The target was a putative nucleotidyltransferase from Methanosarcina, or possibly one domain of it.

Target sequence: MDTLKLRIEYAKKALRTLKAITEEPFSVIVRDAAIQRFEYTSEVFWKVVKGYLDIQEGIICNSPKSCFKEAFKVGLLSEEETVKILEMVDDRNLTSHTYHEDVAEEIYRKIKDYWKLMDEVCRRVVEKIELDFPGSPAEK

Starting minibinder, 67 residues: QTPEEIQRLYATLYTRLSRSRAEARELLRQGGGAGMTPAELRARIRELARLMRVVVKQYREDMAAAQ

Predicted complex (target, then binder):
Amino acid sequence: MDTLKLRIEYAKKALRTLKAITEEPFSVIVRDAAIQRFEYTSEVFWKVVKGYLDIQEGIICNSPKSCFKEAFKVGLLSEEETVKILEMVDDRNLTSHTYHEDVAEEIYRKIKDYWKLMDEVCRRVVEKIELDFPGSPAEK
Amino acid sequence: QTPEEIQRLYATLYTRLSRSRAEARELLRQGGGAGMTPAELRARIRELARLMRVVVKQYREDMAAAQ
């Protein structure tokens, strides 16, 4: 539980830095920074969902896509969220393999929507763990 | 992992998105509803249609990987 709460705090920090860069005027430097922050934020985000599934649902998953599919099955994600997140995983993988300017620009245009999606799901995970484990060390 | 599990997941996602699109289409036919203008409903229908195409793409990729 404490490890999951620490992962959530890291994800919240990453989400704040990602949000902040989307509010800057465009430049190539801003775009490239936003993509780097998106890569990092995506990584911590799926680890939050992985930790939630392990601790709260007793489900082990070992890849981003498998975790998000299981999250849908247990009702953490809606069908729209699931499809958008699977698409987000594909975009994140593109940033890791090849860096082309047209791909970067397309991903950059989506980053604000991806941020909102990850932020909403993280908030939902917090709500669900507080309902199941009231009085945990971080709560009181 | 099995072709049957892959088919079940994506059929569920596709069916639920299709129901949401049908609901939006009905509201648009009525001139608006659920707090949405006709323009907002057209945008929602376009987005749901896009997501349904993403489902088909993801399904094909997972089925190819399962072979």

The site was a helical surface where the target's hydrophobic Phe72, Val83 and Leu86 lay among lysines and acidic residues, facing the binder's first and second helices. All structures and effects on binding here were a model's predictions, not measurements. Each mutant was made from the baseline, the best design up to that point, and compared with it.

## Position 51

Aspartate in place of Leu51 rendered the binder far less sticky toward the target in the prediction. The leucine, on the second helix, had rested against the target's Glu80, Val83 and Lys84, whereas the mutant could not be placed reliably. Burying a negative charge beside Val83 and Glu80 was probably costly.

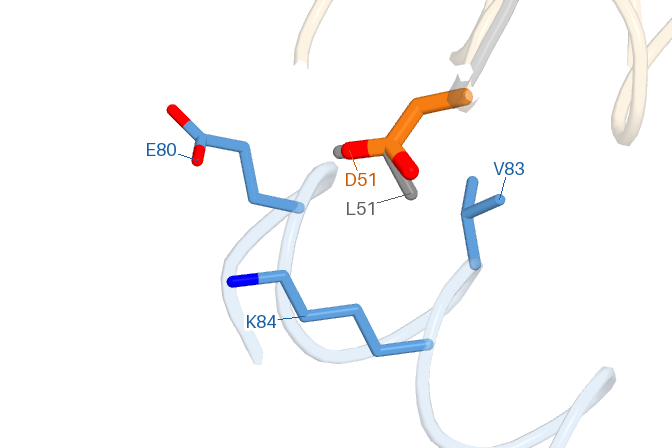
Aspartate (orange) in place of Leu51 (gray), laid onto the baseline pose, with the target's Glu80, Val83 and Lys84 (blue). Each close-up shows one of several predicted models, with close polar atoms joined by dashes; only those that persist from model to model count as bonds in the text.

## Position 60

According to the prediction, the mutant with proline in place of Arg60 bound far worse than the baseline. Neither residue touched the target steadily. Proline lacks the backbone hydrogen that helices rely on, so it may have distorted the second helix.

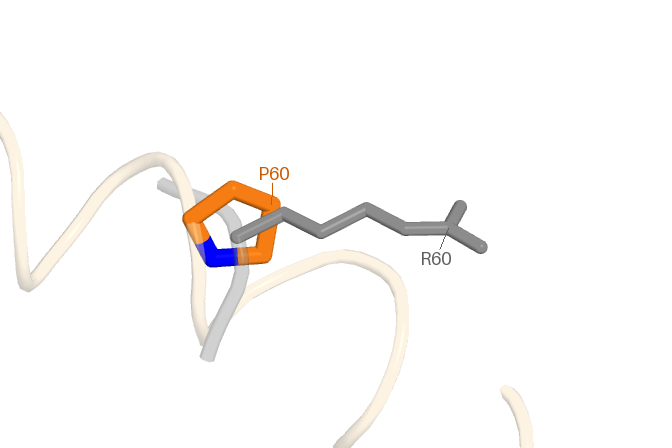
Proline in place of Arg60, with no target residue close enough to draw.

## Positions 34 and 54

There was reason to expect that glycine in place of Ala34, with lysine in place of Val54, left binding about the same. Position 34, in a loop, had no steady target contact either way. Lys54 gave up valine's contact with the target's Val83 but formed a salt bridge with Glu87. The binder's Glu47 also paired with Lys84, while its Gln58 traded hydrogen bonds to Lys65 and Asp90 for one to Val83's backbone. Gains and losses may have cancelled, and the baseline stayed.

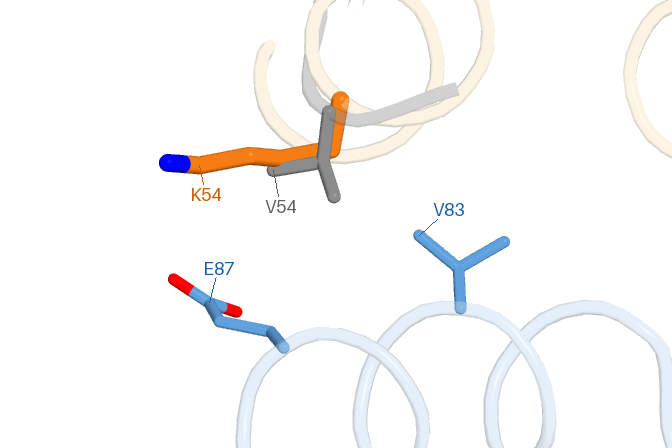
Lysine in place of Val54, with the target's Val83 and Glu87.

## Positions 10 and 54

With arginine in place of Tyr10 and proline in place of Val54, the complex was predicted to form far less readily. The tyrosine, on the first helix, had grazed the target's Lys69 and Leu86, and the valine had touched Val83 and Glu87. No dependable arrangement emerged for the mutant. A mid-helix proline was a plausible cause, but arginine could also have contributed.

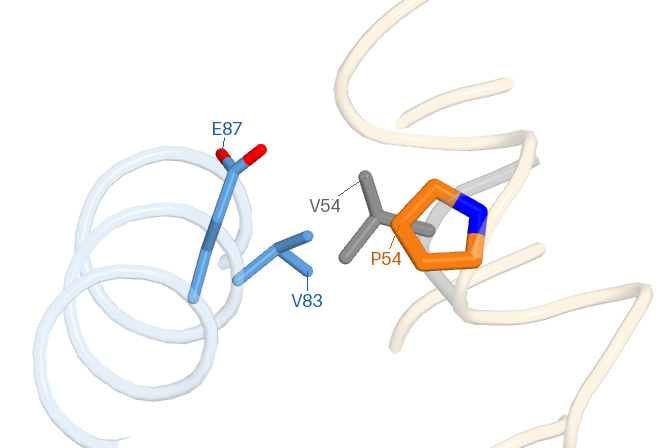
Proline in place of Val54, laid onto the baseline pose, with the target's Val83 and Glu87.

## Position 9

With isoleucine in place of Leu9, the modelled interaction gained strength, and this mutant became the baseline. Isoleucine kept leucine's contacts with the target's Lys69 and Phe72 and added Lys73, while the binder's Glu61 gained a salt bridge with Lys65. A hydrophobic side chain likely suited the aromatic ring and the lysines' carbon chains.

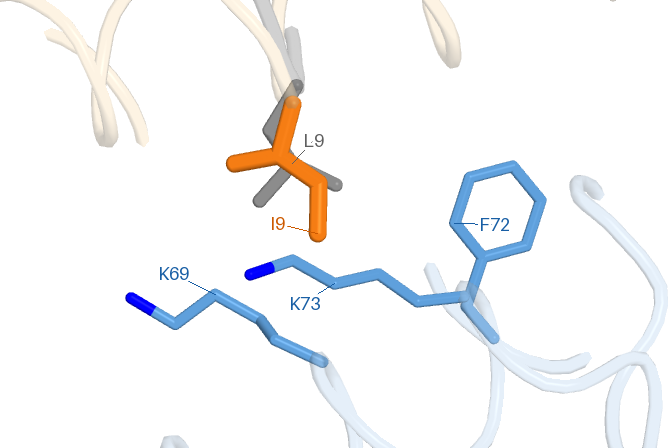
Isoleucine in place of Leu9, with the target's Lys69, Phe72 and Lys73.

## Positions 16 and 20

Histidine in place of Arg16, with alanine in place of Ser20, left the binder about as sticky in the model. Histidine kept contact with the target's Glu79 but not Phe72, and alanine lost serine's faint touch on Glu79. The binder's Leu17 also let go of Glu79 and Glu80, and its Leu48 of Glu80. The contacts did not explain why this cost so little, and neither replacement was kept.

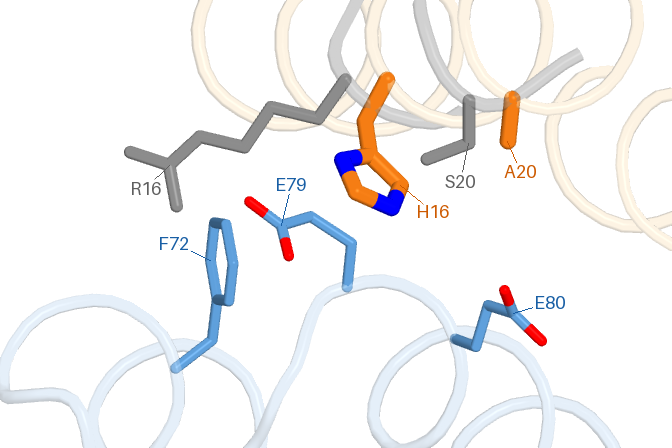
Histidine in place of Arg16 and alanine in place of Ser20, with the target's Phe72, Glu79 and Glu80.

## Position 62

The mutant with arginine in place of Asp62 was predicted to bind far worse. Aspartate had formed a salt bridge with the target's Lys69. Arginine found no steady partner and the binder sat differently, probably because reversing the charge turned attraction into repulsion.

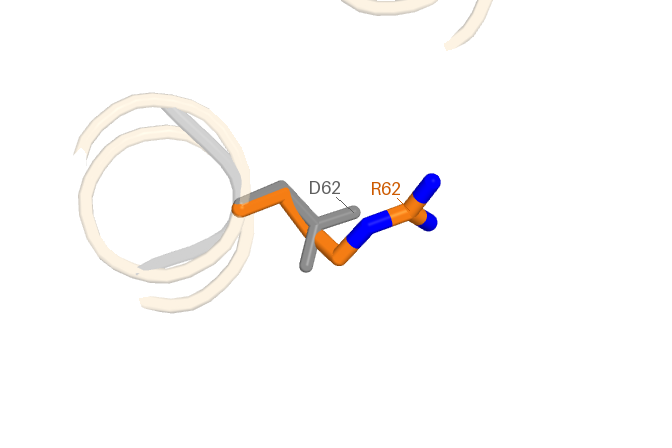
Arginine in place of Asp62, with the old binder laid onto the new pose and no target residue close enough to draw.

## Position 50

Tryptophan in place of Arg50 was expected to make binding far weaker. Arginine had paired with the target's Glu87, and the mutant's position on the target became uncertain. A bulky, neutral ring could not supply that salt bridge, which may have helped anchor the second helix.

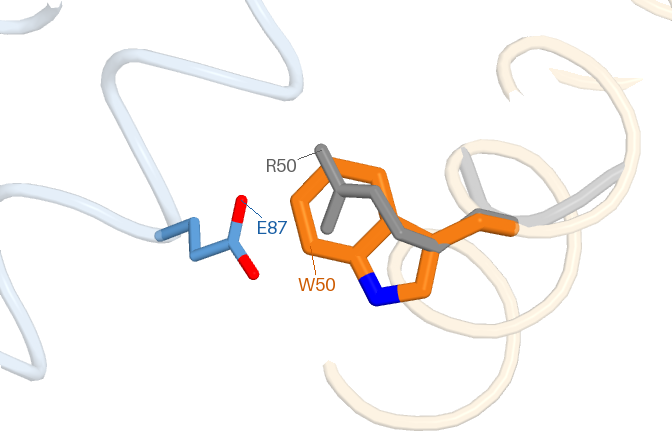
Tryptophan in place of Arg50, laid onto the baseline pose, with the target's Glu87.

## Position 58

With phenylalanine in place of Gln58, the complex was predicted to form more readily, and the replacement joined Ile9 in the baseline. Glutamine had hydrogen-bonded to the target's Lys65 and Asp90 and touched Leu86. The ring instead lay across Leu86, Glu87 and Asp90. Elsewhere, the binder's Tyr10 gained a hydrogen bond to Lys69, and its Glu61 lost the bridge to Lys65. Broad nonpolar coverage around Leu86 apparently outweighed the lost polar bonds.

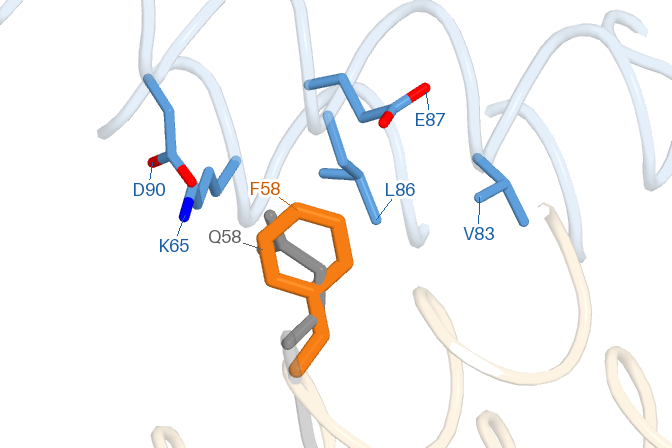
Phenylalanine in place of Gln58, with the target's Lys65, Val83, Leu86, Glu87 and Asp90.

## Position 50 again

With tyrosine in place of Arg50, the computed interaction lost much of its strength. The bridge to the target's Glu87 vanished and the binder took another pose, in which the new ring touched and hydrogen-bonded to the target's own Tyr10. As with tryptophan, an aromatic ring seemed a poor substitute for the positive charge.

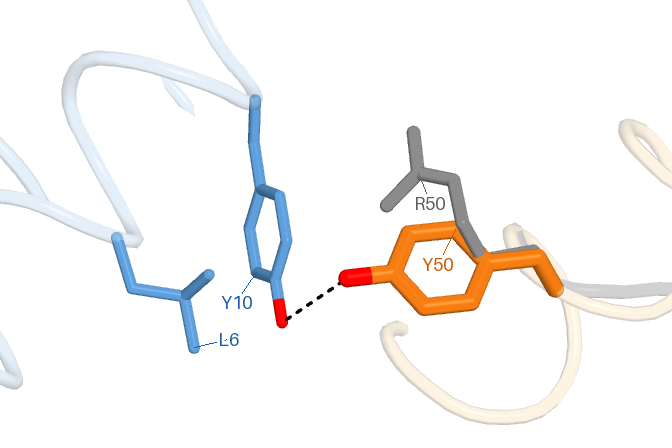
Tyrosine in place of Arg50, with the old binder laid onto the new pose and the target's Leu6 and Tyr10.

## Positions 9 and 13

Leucine in place of Ile9, with methionine in place of Leu13, rendered the binder stickier in the prediction, and both were carried forward. The restored leucine touched the target's Lys69, Phe72 and Lys73, where isoleucine had by then reached only the latter two. Methionine kept Leu13's contacts with Phe72, Glu79 and Thr82 but not Val83. The binder's Gln1 and Tyr10 lost hydrogen bonds to Lys69, and its Arg16 left Phe72. Flexible methionine may have fitted better, but the contacts offered no clear explanation, and neither replacement could be credited alone.

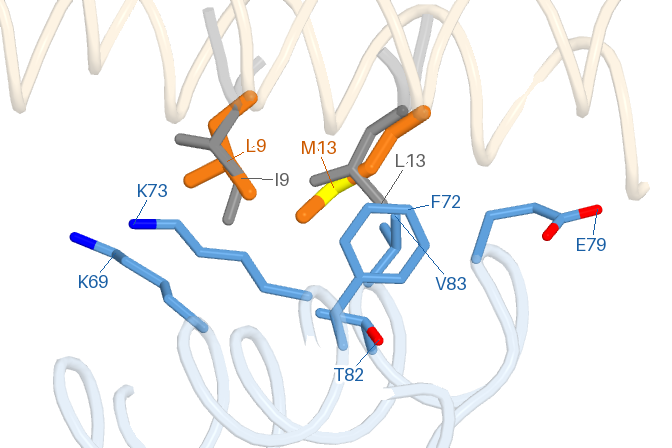
Leucine in place of Ile9 and methionine in place of Leu13, with the target's Lys69, Phe72, Lys73, Glu79, Thr82 and Val83.

## Position 58 again

According to the model, the mutant with threonine in place of Phe58 bound far worse. Where the ring had covered the target's Leu86, Glu87 and Asp90, threonine only brushed Leu86, and the binder's Lys57 lost its salt bridge with Asp90. Threonine was probably too short to fill the space.

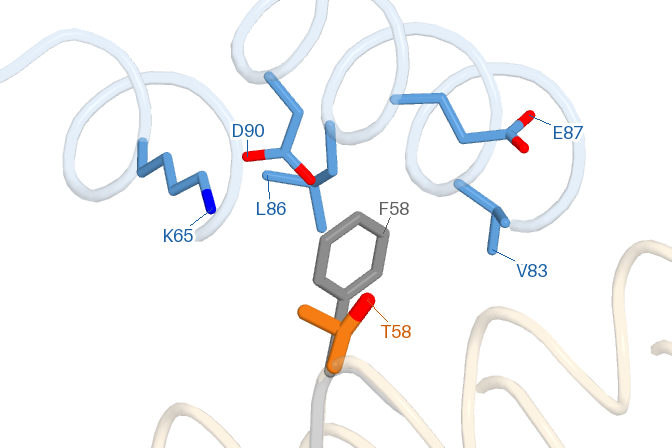
Threonine in place of Phe58, with the target's Lys65, Val83, Leu86, Glu87 and Asp90.

## Positions 50 and 58

There was reason to expect far weaker binding from threonine in place of Arg50 with valine in place of Phe58. Thr50 lost the bridge to the target's Glu87, and Val58 retained only Leu86. The binder shifted, and its Leu48 left Glu80. Either replacement could have been responsible.

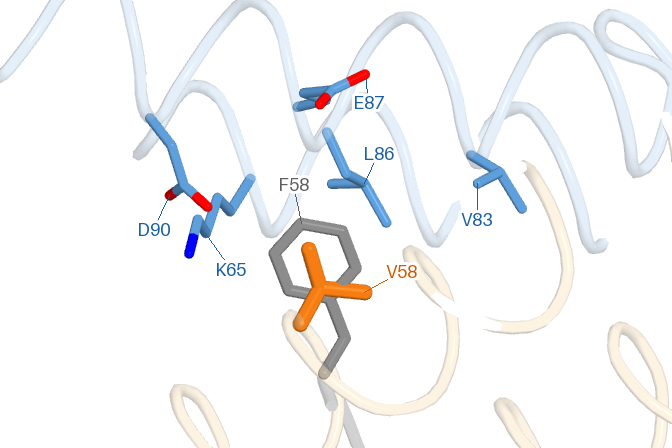
Valine in place of Phe58, with the target's Lys65, Val83, Leu86, Glu87 and Asp90.

## Positions 47 and 58

With tryptophan in place of Glu47 and tyrosine in place of Phe58, the modelled complex formed less readily. Glutamate had scarcely reached the target's Lys84, whereas tryptophan leaned on it and hydrogen-bonded to Glu80. Tyrosine kept phenylalanine's contacts and added hydrogen bonds to Asp90 and the backbone of Leu86 and Glu87. However, the binder's Leu51 lost Lys84 and its Val55 lost Val83, suggesting that the added bulk at one or both positions loosened the central packing.

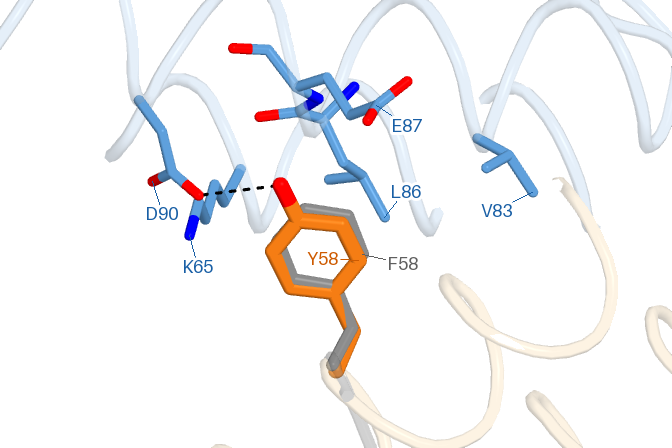
Tyrosine in place of Phe58, with the target's Lys65, Val83, Leu86, Glu87 and Asp90.

## Position 51 again

With histidine in place of Leu51, the predicted interaction lost strength. Histidine still touched the target's Glu80 and Val83, even hydrogen-bonding to Glu80, but lost Lys84. The binder's Val55 left Val83, and its Glu47 came near the like-charged Glu80. Together with the aspartate mutant, this suggested a preference for a nonpolar side chain here.

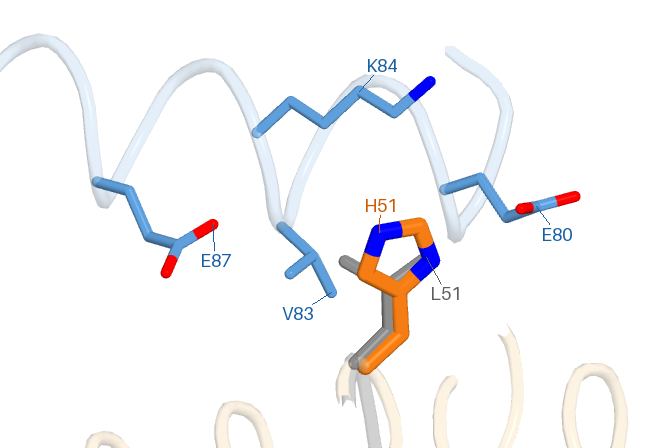
Histidine in place of Leu51, with the target's Glu80, Val83, Lys84 and Glu87.

## Position 44

Leucine in place of Arg44 made the binder less sticky in the model. Arginine, on the second helix, had formed a salt bridge with the target's Glu80. Leucine, shorter and uncharged, made no steady contact, so the lost pairing was the likely cause.

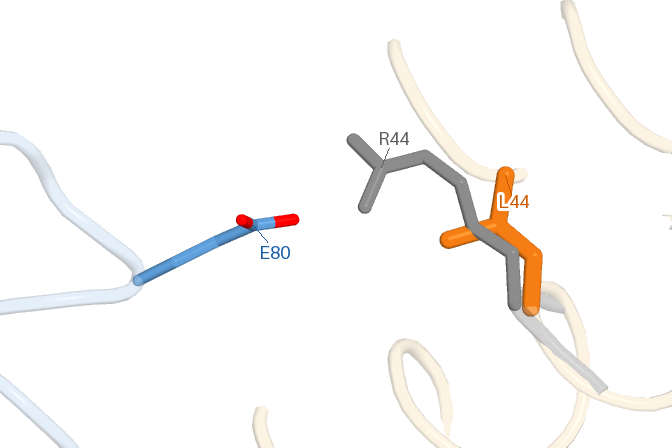
Leucine in place of Arg44, with the target's Glu80.

## What the predictions favored

The best design carried methionine in place of Leu13 and phenylalanine in place of Gln58, with Leu9 restored. Its interface was modelled with confidence, and it was predicted to bind far better than the starting design.

Final sequence: QTPEEIQRLYATMYTRLSRSRAEARELLRQGGGAGMTPAELRARIRELARLMRVVVKFYREDMAAAQ

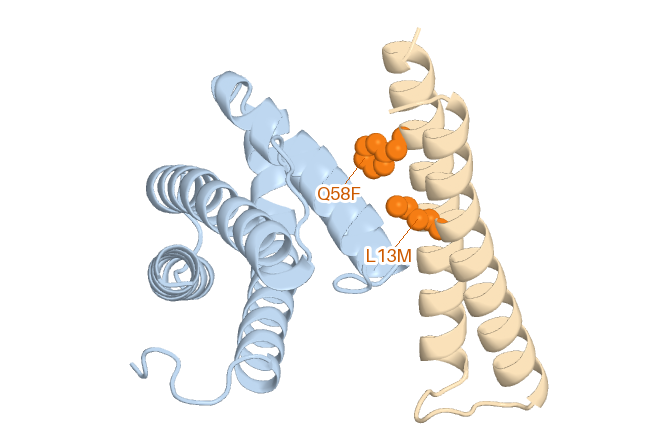
The final complex, with the target pale blue, the binder pale orange and side chains that differ from the start as orange spheres.

The predictions favored a hydrophobic center ringed by complementary charges. On the binder's first helix, this meant Leu9 and Met13 around the target's Phe72. On the second, it meant nonpolar Leu51 against the target's Val83, supported by Val54 and Val55, and a phenylalanine ring at 58 over the target's Leu86. At the edges, the binder's Arg44, Arg50 and Asp62 paired with the target's Glu80, Glu87 and Lys69, respectively, and every mutant that replaced one of them fared worse.

The predictions argued against removing or reversing those charges, putting polar residues at 51, shrinking the side chain at 58, and introducing proline into the second helix. Extra hydrogen bonds brought no predicted gain where the central packing was lost with them.